The target is a Peptidase_C39 like family protein from Eubacteriales, possibly one domain of a longer chain.

Target sequence: MINASIKNLKLFEVIDETSTDTFYGGWQEWYSAWWKRLSGCGPTTVSNIMSYINRSCDRADLACAPFTKSDFQRLMEDVWEYVTPSVRGIPTTAALKKGAAGYIAAKNLNLTMEELDIPKSRLLRPDFIKLLEFIRQSLENDVPLAFLSLDKGQEELLDSWHWVTLVALEYAEDGTAAFADVADEGKLLHVDLKKWFDTTGLGGGFVRFVRQ

Starting minibinder, 76 residues: MRYFYSYVMDYLERSDEDNDDLIDFLEKFQKYMAKVSDSGPITKEDMKKFLKENGSDSPVSQKFKSFLLRYFKLLQ

Folding the sequences together gives this model.
């Protein structure tokens, strides 16, 4: 089994400063506006990734201090201004990239983005090994990925039409088995990525961020 | 289906009809919610005001009401 993960899961944790609760990334229920809480998985996912990239930089004083829920909520509202769901949410990797590119430009970040789509048509889908390599390379470069599931298929831990943040991958070299750890709703879920890939009816896609 | 945009996309995936008018109306509603929804769900008064300002008796307004009623039934 081949294993890849972000290097420091502690930097991904968010601490509720009013309790002892720890969350793995943010949760879209943390938006103050009711309707944002109904649509906010895309900007929450980008917030997770931007927070991690910023904190994993050796120059950041924040590397030693926990990220508080209050500070994460402020980050989520800032990211929302660039990665803004419509009534269709953020239904494609292209839409996520467009919003995130605005945030990257506004913050003067030295990042580029690449996508790998899993189309509805099974004939047009990439080989599963190509997807595993796409994910592995990002995790080995210490960057979590954005993962859009348009249809959960038989993987009951995933939602349909939903963005999650991928932080770890374990897979057989021949591609016969693959499991991913994803952050969703402040929790880590251990999903069967091979099952999702084989059984999803609508597909989805992945976006990776590349330090320059 | 608890996320609003997931419900929208599922509805559109299943529909054979042209829903451009409904989607345009929903976008107006979303902008309205962004202006009036502070920390809690919109009130009945907020909804009445939105409908009054956007043609409460129009065919698209009636379609919108039916769409939202179905969504809220799915939440409970």
């Amino acid at each position: 089994m081949i294993n890849a993960s972000i290097k420091n899961l502690k930097l991904f944790e968010v601490i509720d400063e009013t309790s002892t609760d720890t969350f793995y990334g943010g949760w879209q229920e943390w938006y103050s506006a009711w309707w944002k809480r109904l649509s906010g998985c895309g900007p929450t996912t980008v917030s997770n990734i931007m927070s991690y990239i910023n904190r994993s930089c050796d120059r950041a004083d924040l590397a030693c201090a926990p990220f508080t829920k209050s500070d994460f909520q402020r980050l989520m509202e800032d990211v929302w201004e660039y990665v803004t769901p419509s009534v269709r949410g953020i239904p494609t990797t292209a839409a996520l990239k467009k919003g995130a590119a605005g945030y990257i430009a506004a913050k003067n970040l030295n990042l580029t983005m690449e996508e790998l789509d899993i189309p509805k048509s099974r004939l047009l889908r990439p080989d599963f090994i190509k997807l595993l390599e796409f994910i592995r390379q990002s995790l080995e470069n210490d960057v979590p990925l954005a993962f859009l599931s348009l249809d959960k298929g038989q993987e009951e831990l995933l939602d349909s039409w939903h963005w999650v943040t991928l932080v770890a991958l374990e897979y057989a070299e021949d591609g016969t088995a693959a499991f991913a750890d994803v952050a969703d709703e402040g929790k880590l879920l251990h999903v069967d990525l091979k099952k999702w890939f084989d059984t999803t009816g609508l597909g989805g896609g992945f976006v990776r961020f590349v330090r320059q | 289906m608890r996320y609003f945009y997931s419900y929208v996309m599922d509805y559109l995936e299943r529909s054979d009809e042209d829903n451009d008018d409904l989607i345009d109306f929903l976008e107006k509603f979303q902008k309205y919610m962004a202006k009036v929804s502070d920390s809690g769900p919109i009130t009945k008064e907020d909804m009445k005001k939105f409908l009054k300002e956007n043609g409460s008796d129009s065919p698209v307004s009636q379609k919108f009401k039916s769409f939202l009623l179905r969504y809220f039934k799915l939440l409970q």

The site includes the target's helical Trp34, Trp35 and Leu38, a loop bearing Val87 and Arg88, and Trp161 on a strand. However plausible, all structures and binding effects here are predictions, not measurements. Mutations always refer to the binder, and the starting design is the first lead.

## Candidate 1

R2Q+L12F changes Arg2, which grazes the target's Leu38, Asp159 and Glu185, and Leu12, which rests on target Arg88. Computed binding drops sharply, with no reliable pose. Lost charge near the two acids or a bulky ring at 12 could be responsible.

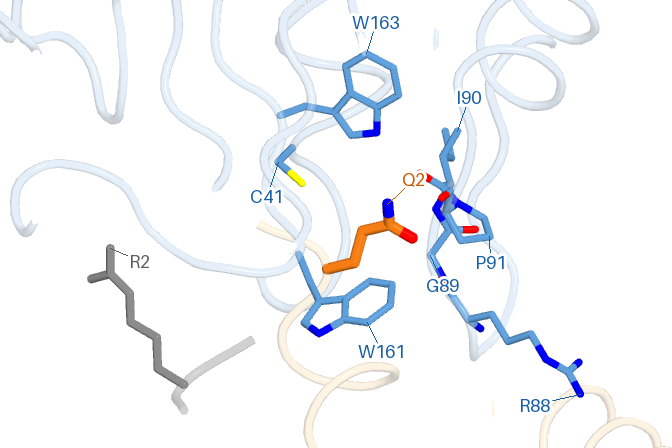
R2Q, with target Arg88, Trp161 and Trp163; in close-ups the old side chain is gray, the new one orange and target residues blue. Each close-up shows one of several predicted models, with close polar atoms joined by dashes; only those that persist from model to model count as bonds in the text.

## Candidate 2

In S6L+S39L+I42M+F72E, binder Ser6 hydrogen-bonds to the backbone of target Trp161, binder Ser39 bonds through its backbone to target Arg37, and Ile42 and Phe72 contact target Trp34. By the model, this candidate is far less likely to bind and cannot be placed confidently. One suspect is the charge introduced beside Trp34's ring.

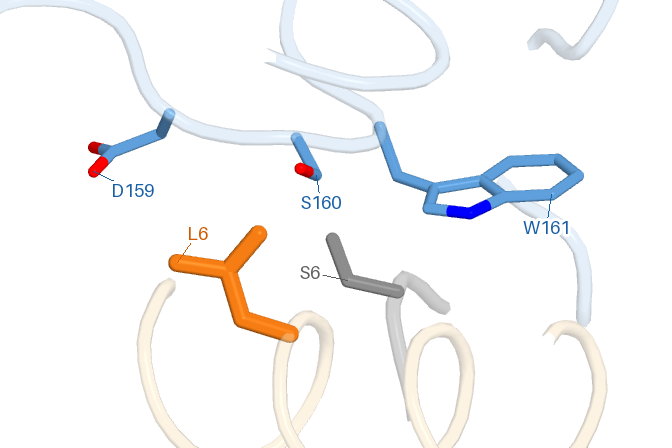
S6L, with target Asp159, Ser160 and Trp161.

## Candidate 3

R2E+Y3Q+F72M alters the peripheral Arg2, Phe72 on target Trp34, and Tyr3, which touches target Gln28 and His162 and hydrogen-bonds to Glu185. Computed binding goes down steeply, leaving the pose uncertain. Two aromatic contacts are removed, and Glu2 may repel the target's nearby acids.

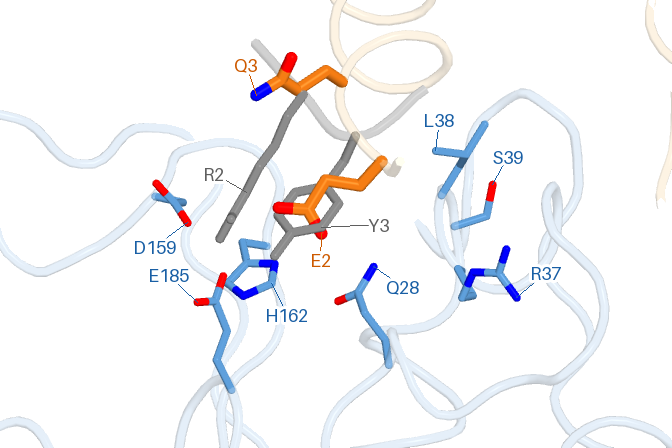
R2E+Y3Q, with target Gln28, Asp159, His162 and Glu185.

## Candidate 4

R2D+M9F+P41A replaces Arg2, along with Met9, which lies against target Arg88, Pro91 and Trp161, and Pro41, which meets target Trp34. The model finds binding much less likely and gives no dependable pose. A rigid ring may fit poorly where methionine can bend, though the other mutations could matter as much.

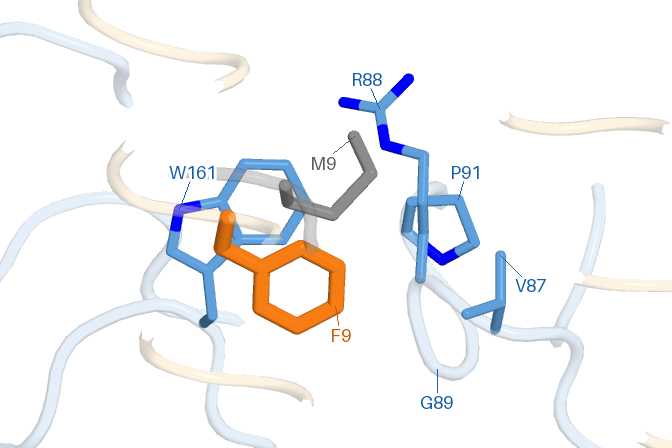
M9F, with target Arg88, Pro91 and Trp161.

## Candidate 5

Met33 packs against target Trp34 and Trp35, and Ser37 only brushes that stretch. With M33F+S37K, computed binding falls a long way and no clear complex forms. Both replacements are larger and may crowd the tryptophans.

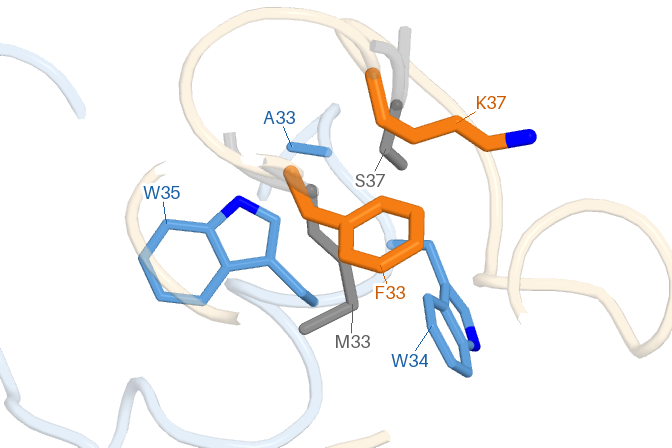
M33F+S37K, with target Ala33, Trp34 and Trp35.

## Candidate 6

R2A+Y3F+M9L+I42V removes Arg2's charge and Tyr3's hydroxyl, a partner for target Glu185, and reshapes Met9 by target Trp161 and Ile42 by target Trp34. The result is far less likely to bind, by the model, and has no trustworthy pose. Several modest losses of fit may add up.

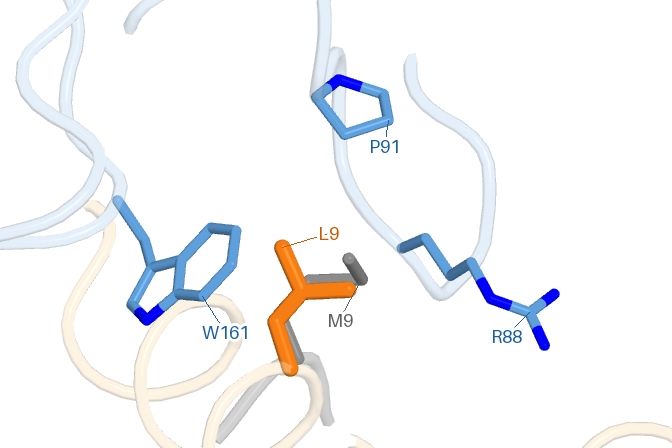
M9L, with target Arg88, Pro91 and Trp161.

## Candidate 7

V8R+M9E+L26G+Y71N affects Val8 and Leu26, both on target Val87, Met9 on target Arg88 and Trp161, and Tyr71, barely reaching target Leu38. Computed binding plunges, and placement is unreliable. Charges probably suit these nonpolar contacts poorly, and glycine may weaken the binder's second helix.

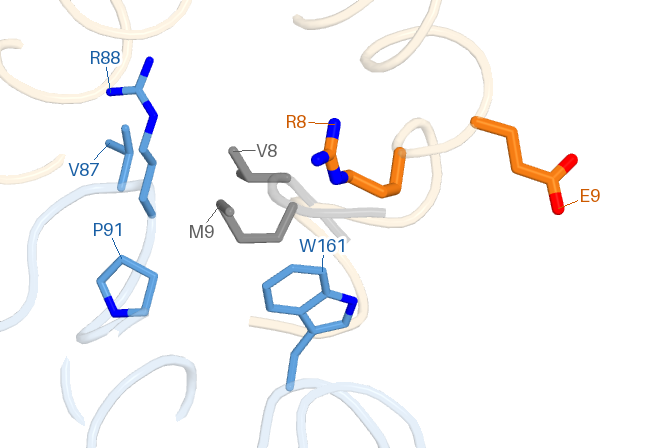
V8R+M9E, with target Val87, Arg88, Pro91 and Trp161.

## Candidate 8

E13F+L26Q+S37G changes Glu13, salt-bridged to target Lys120, Leu26 on target Val87, and the lightly engaged Ser37. The model rates it much less likely to bind, without settling on a pose. Phenylalanine cannot form the salt bridge, and polar glutamine is probably a poorer neighbour for valine.

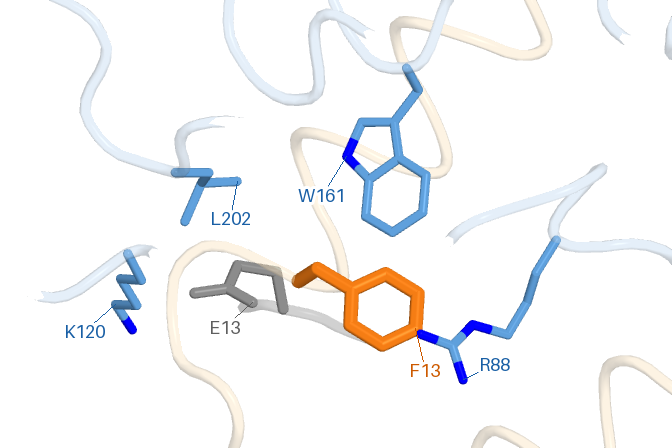
E13F, with target Lys120, Trp161 and Leu202.

## Candidate 9

L12Y+D38S+P41A involves Leu12 on target Arg88, Asp38 just reaching target Ser32 and Ala33, and Pro41 on target Trp34. There is a large fall in computed binding and no credible pose. An aromatic at 12 recalls candidate 1, and Ala41 recalls candidate 4, but neither is tested alone.

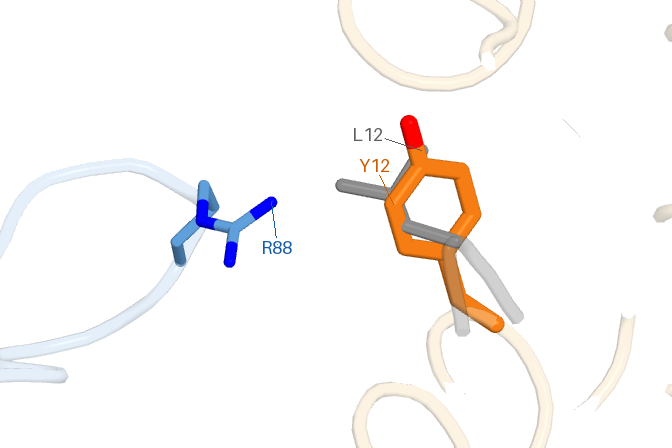
L12Y, with target Arg88.

## Candidate 10

In Y5P+L12M+N54Y, Tyr5 touches target Ser39, Cys41, Arg88, Gly89 and Trp161, hydrogen-bonding to the last one's backbone. Leu12 touches target Arg88, while Asn54 has no lasting target contact.

Computed binding goes up, making this the current lead. Pro5 sits against target Ser39 and Val87 through Gly89; Met12 and Tyr54 make no steady contact. Binder Asp38 gains a backbone hydrogen bond with target Trp34, while binder Gln30 loses its bonds to the Val87 loop. Proline may suit the start of the first helix, though its contribution is not isolated.

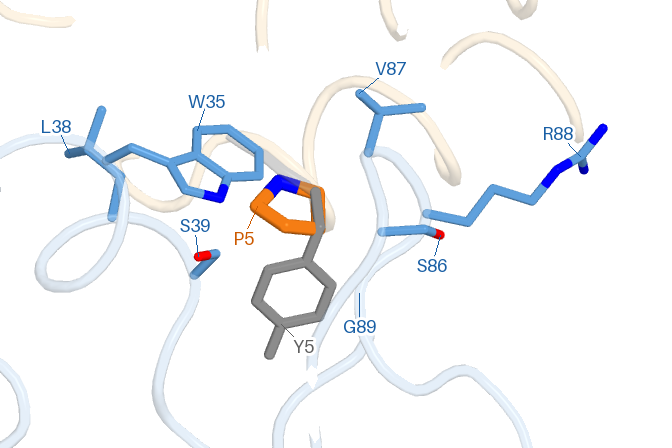
Y5P, with target Ser39, Val87, Arg88 and Gly89.

## Candidate 11

S39P+G40E changes binder Ser39, whose backbone bonds to target Arg37, and Gly40, which skims target Trp34 and Arg37. By the model this is more likely to bind, and it becomes the current lead. Pro39 keeps the bond, and Glu40 hardly meets the target. The backbone bond to target Trp34 shifts from binder Asp38 to Ser37. A stiffer binder loop may explain the gain.

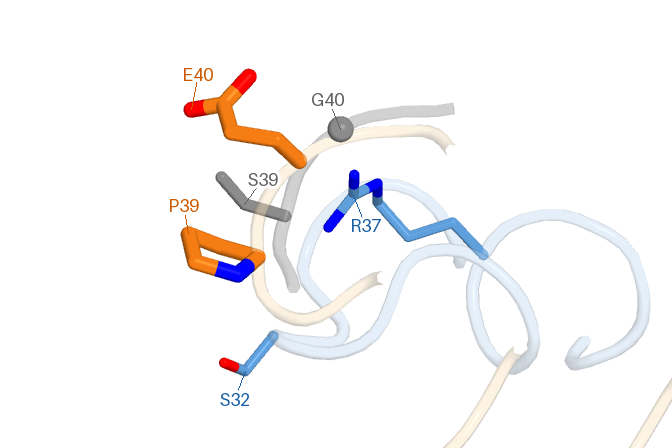
S39P+G40E, with target Ser32 and Arg37.

## Candidate 12

P39S+I42L+S66D restores serine at the position bonded to target Arg37, swaps Ile42 on target Trp34, and changes the non-contacting Ser66. Computed binding goes down, so the lead stands. Ser39 and Leu42 keep those contacts, and Asp66 makes none. Elsewhere, binder Phe4 loses its packing on target Trp35 and Leu38, and binder Ser6 its bond to target Trp161, which may outweigh new contacts around the tryptophan pair.

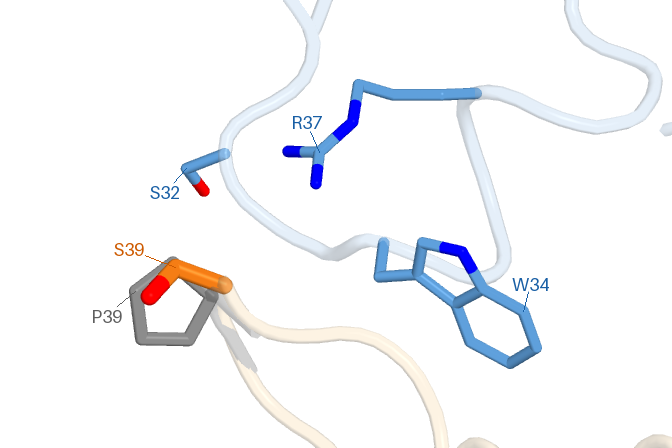
P39S, with target Ser32, Trp34 and Arg37.

## Candidate 13

S6A+P39D+P59E+L75I changes Ser6 and Pro39, hydrogen-bonded to target Trp161 and Arg37 respectively, the non-contacting Pro59, and Leu75 on target Trp34. Computed binding is about level, and the mutations are not kept. Ala6 packs against Trp161, Asp39 loses the Arg37 bond, and neither Glu59 nor Ile75 holds a contact. Gains such as binder Pro5 on target Val87 may offset the losses.

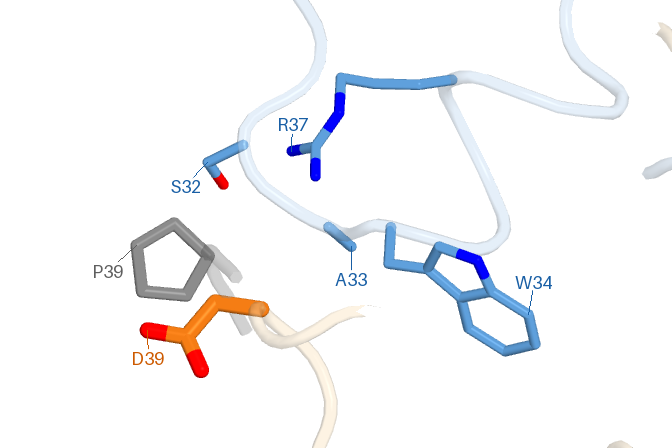
P39D, with target Ser32, Ala33, Trp34 and Arg37.

## Candidate 14

I23E+Q30L+S37I+L75R replaces Ile23 on target Val87 and Arg88, Gln30 on target Trp35 and Val87, and Ser37 and Leu75 on target Trp34. The model judges binding far less likely and offers no convincing pose. Charged residues at two hydrophobic contacts are a plausible cause.

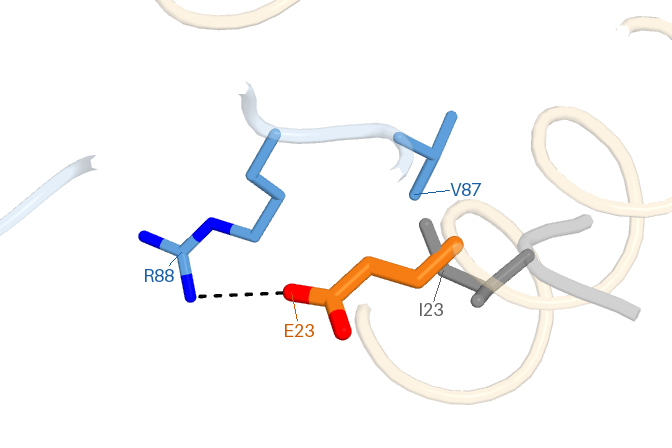
I23E, with target Val87 and Arg88.

## Candidate 15

In D38G+P39S+F64A+Y71W, Asp38 rests on target Ala33, Pro39 bonds to target Arg37, Phe64 has no steady target contact, and Tyr71 grazes target Leu38.

Computed binding rises, and this becomes the current lead. Trp71 packs against target Trp34 and Leu38, Gly38 forms a backbone bond with Trp34, binder Ser39 keeps the Arg37 bond, and Ala64 makes no contact. Binder Phe4 and Pro5 gain contact with target Val87, while binder Tyr3 loses its bond to target Glu185. The larger ring and glycine's flexibility may both improve the fit. P39S also appears in candidate 12, so its effect is unclear.

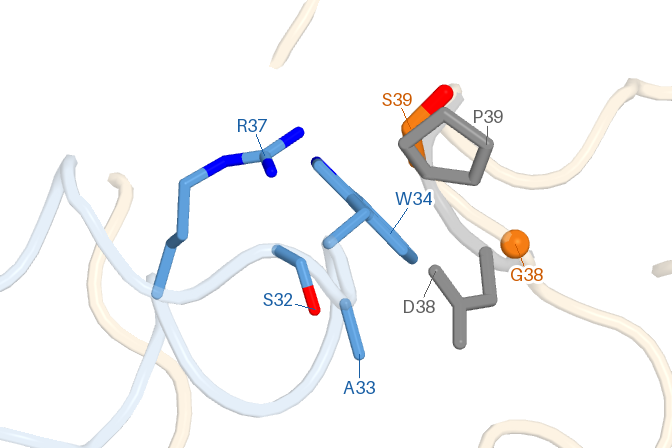
P39S+D38G, with target Ser32, Ala33, Trp34 and Arg37.

## Candidate 16

G38K+S39N+I42L+F67M changes binder Gly38 and Ser39, backbone-bonded to target Trp34 and Arg37, Ile42 on Trp34, and the non-contacting Phe67. Computed binding goes down heavily, with no secure pose. Lysine may resist the loop shape glycine allows; Leu42, shared with candidate 12, is another suspect.

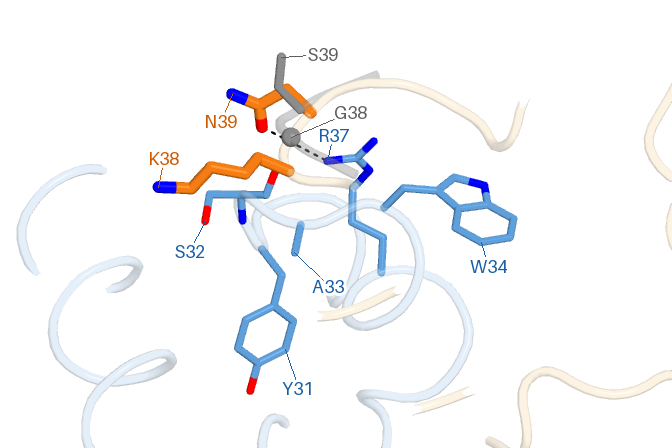
S39N+G38K, with target Ala33, Trp34 and Arg37.

## What the target wants

Candidate 15 is the best overall: by the model, it is far more likely to bind than the start, with a confidently predicted interface. It carries Y5P+L12M+D38G+G40E+N54Y+F64A+Y71W.

Final sequence: MRYFPSYVMDYMERSDEDNDDLIDFLEKFQKYMAKVSGSEPITKEDMKKFLKEYGSDSPVSQKAKSFLLRWFKLLQ

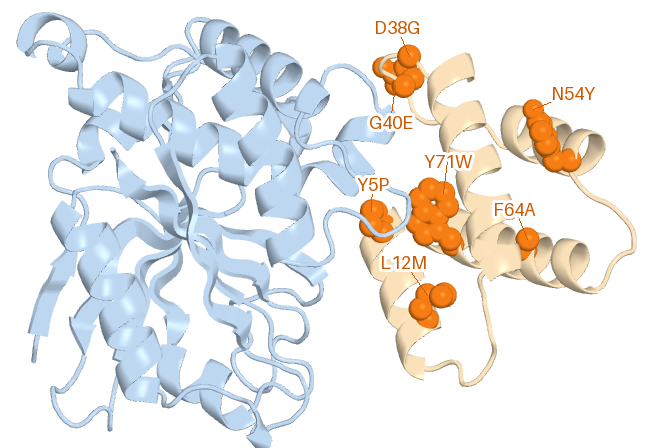
The final complex, with the target pale blue, the binder pale orange and side chains that differ from the start as orange spheres.

The predictions favor hydrophobic cover on two patches. Around the target's Trp34, Trp35 and Leu38, the binder supplies Met33, Ala34, Pro41, Ile42, Trp71 and Leu75. Around the target's Val87 and Arg88, it supplies Phe4, Pro5, Ile23, Leu26 and flexible Met9, which also reaches target Trp161.

The favored polar contacts are binder Glu13's salt bridge to target Lys120 and binder Gln30's hydrogen bonds to the backbone of target Pro85 and Val87. The backbones of binder Phe4, Gly38 and Ser39 bond to target Leu38, Trp34 and Arg37 respectively; proline also serves at 39.

The predictions disfavor charged or polar replacements on the hydrophobic patches, aromatics at binder positions 9, 12 and 33, and replacing binder Arg2. Every candidate combines mutations, so these preferences remain inferences.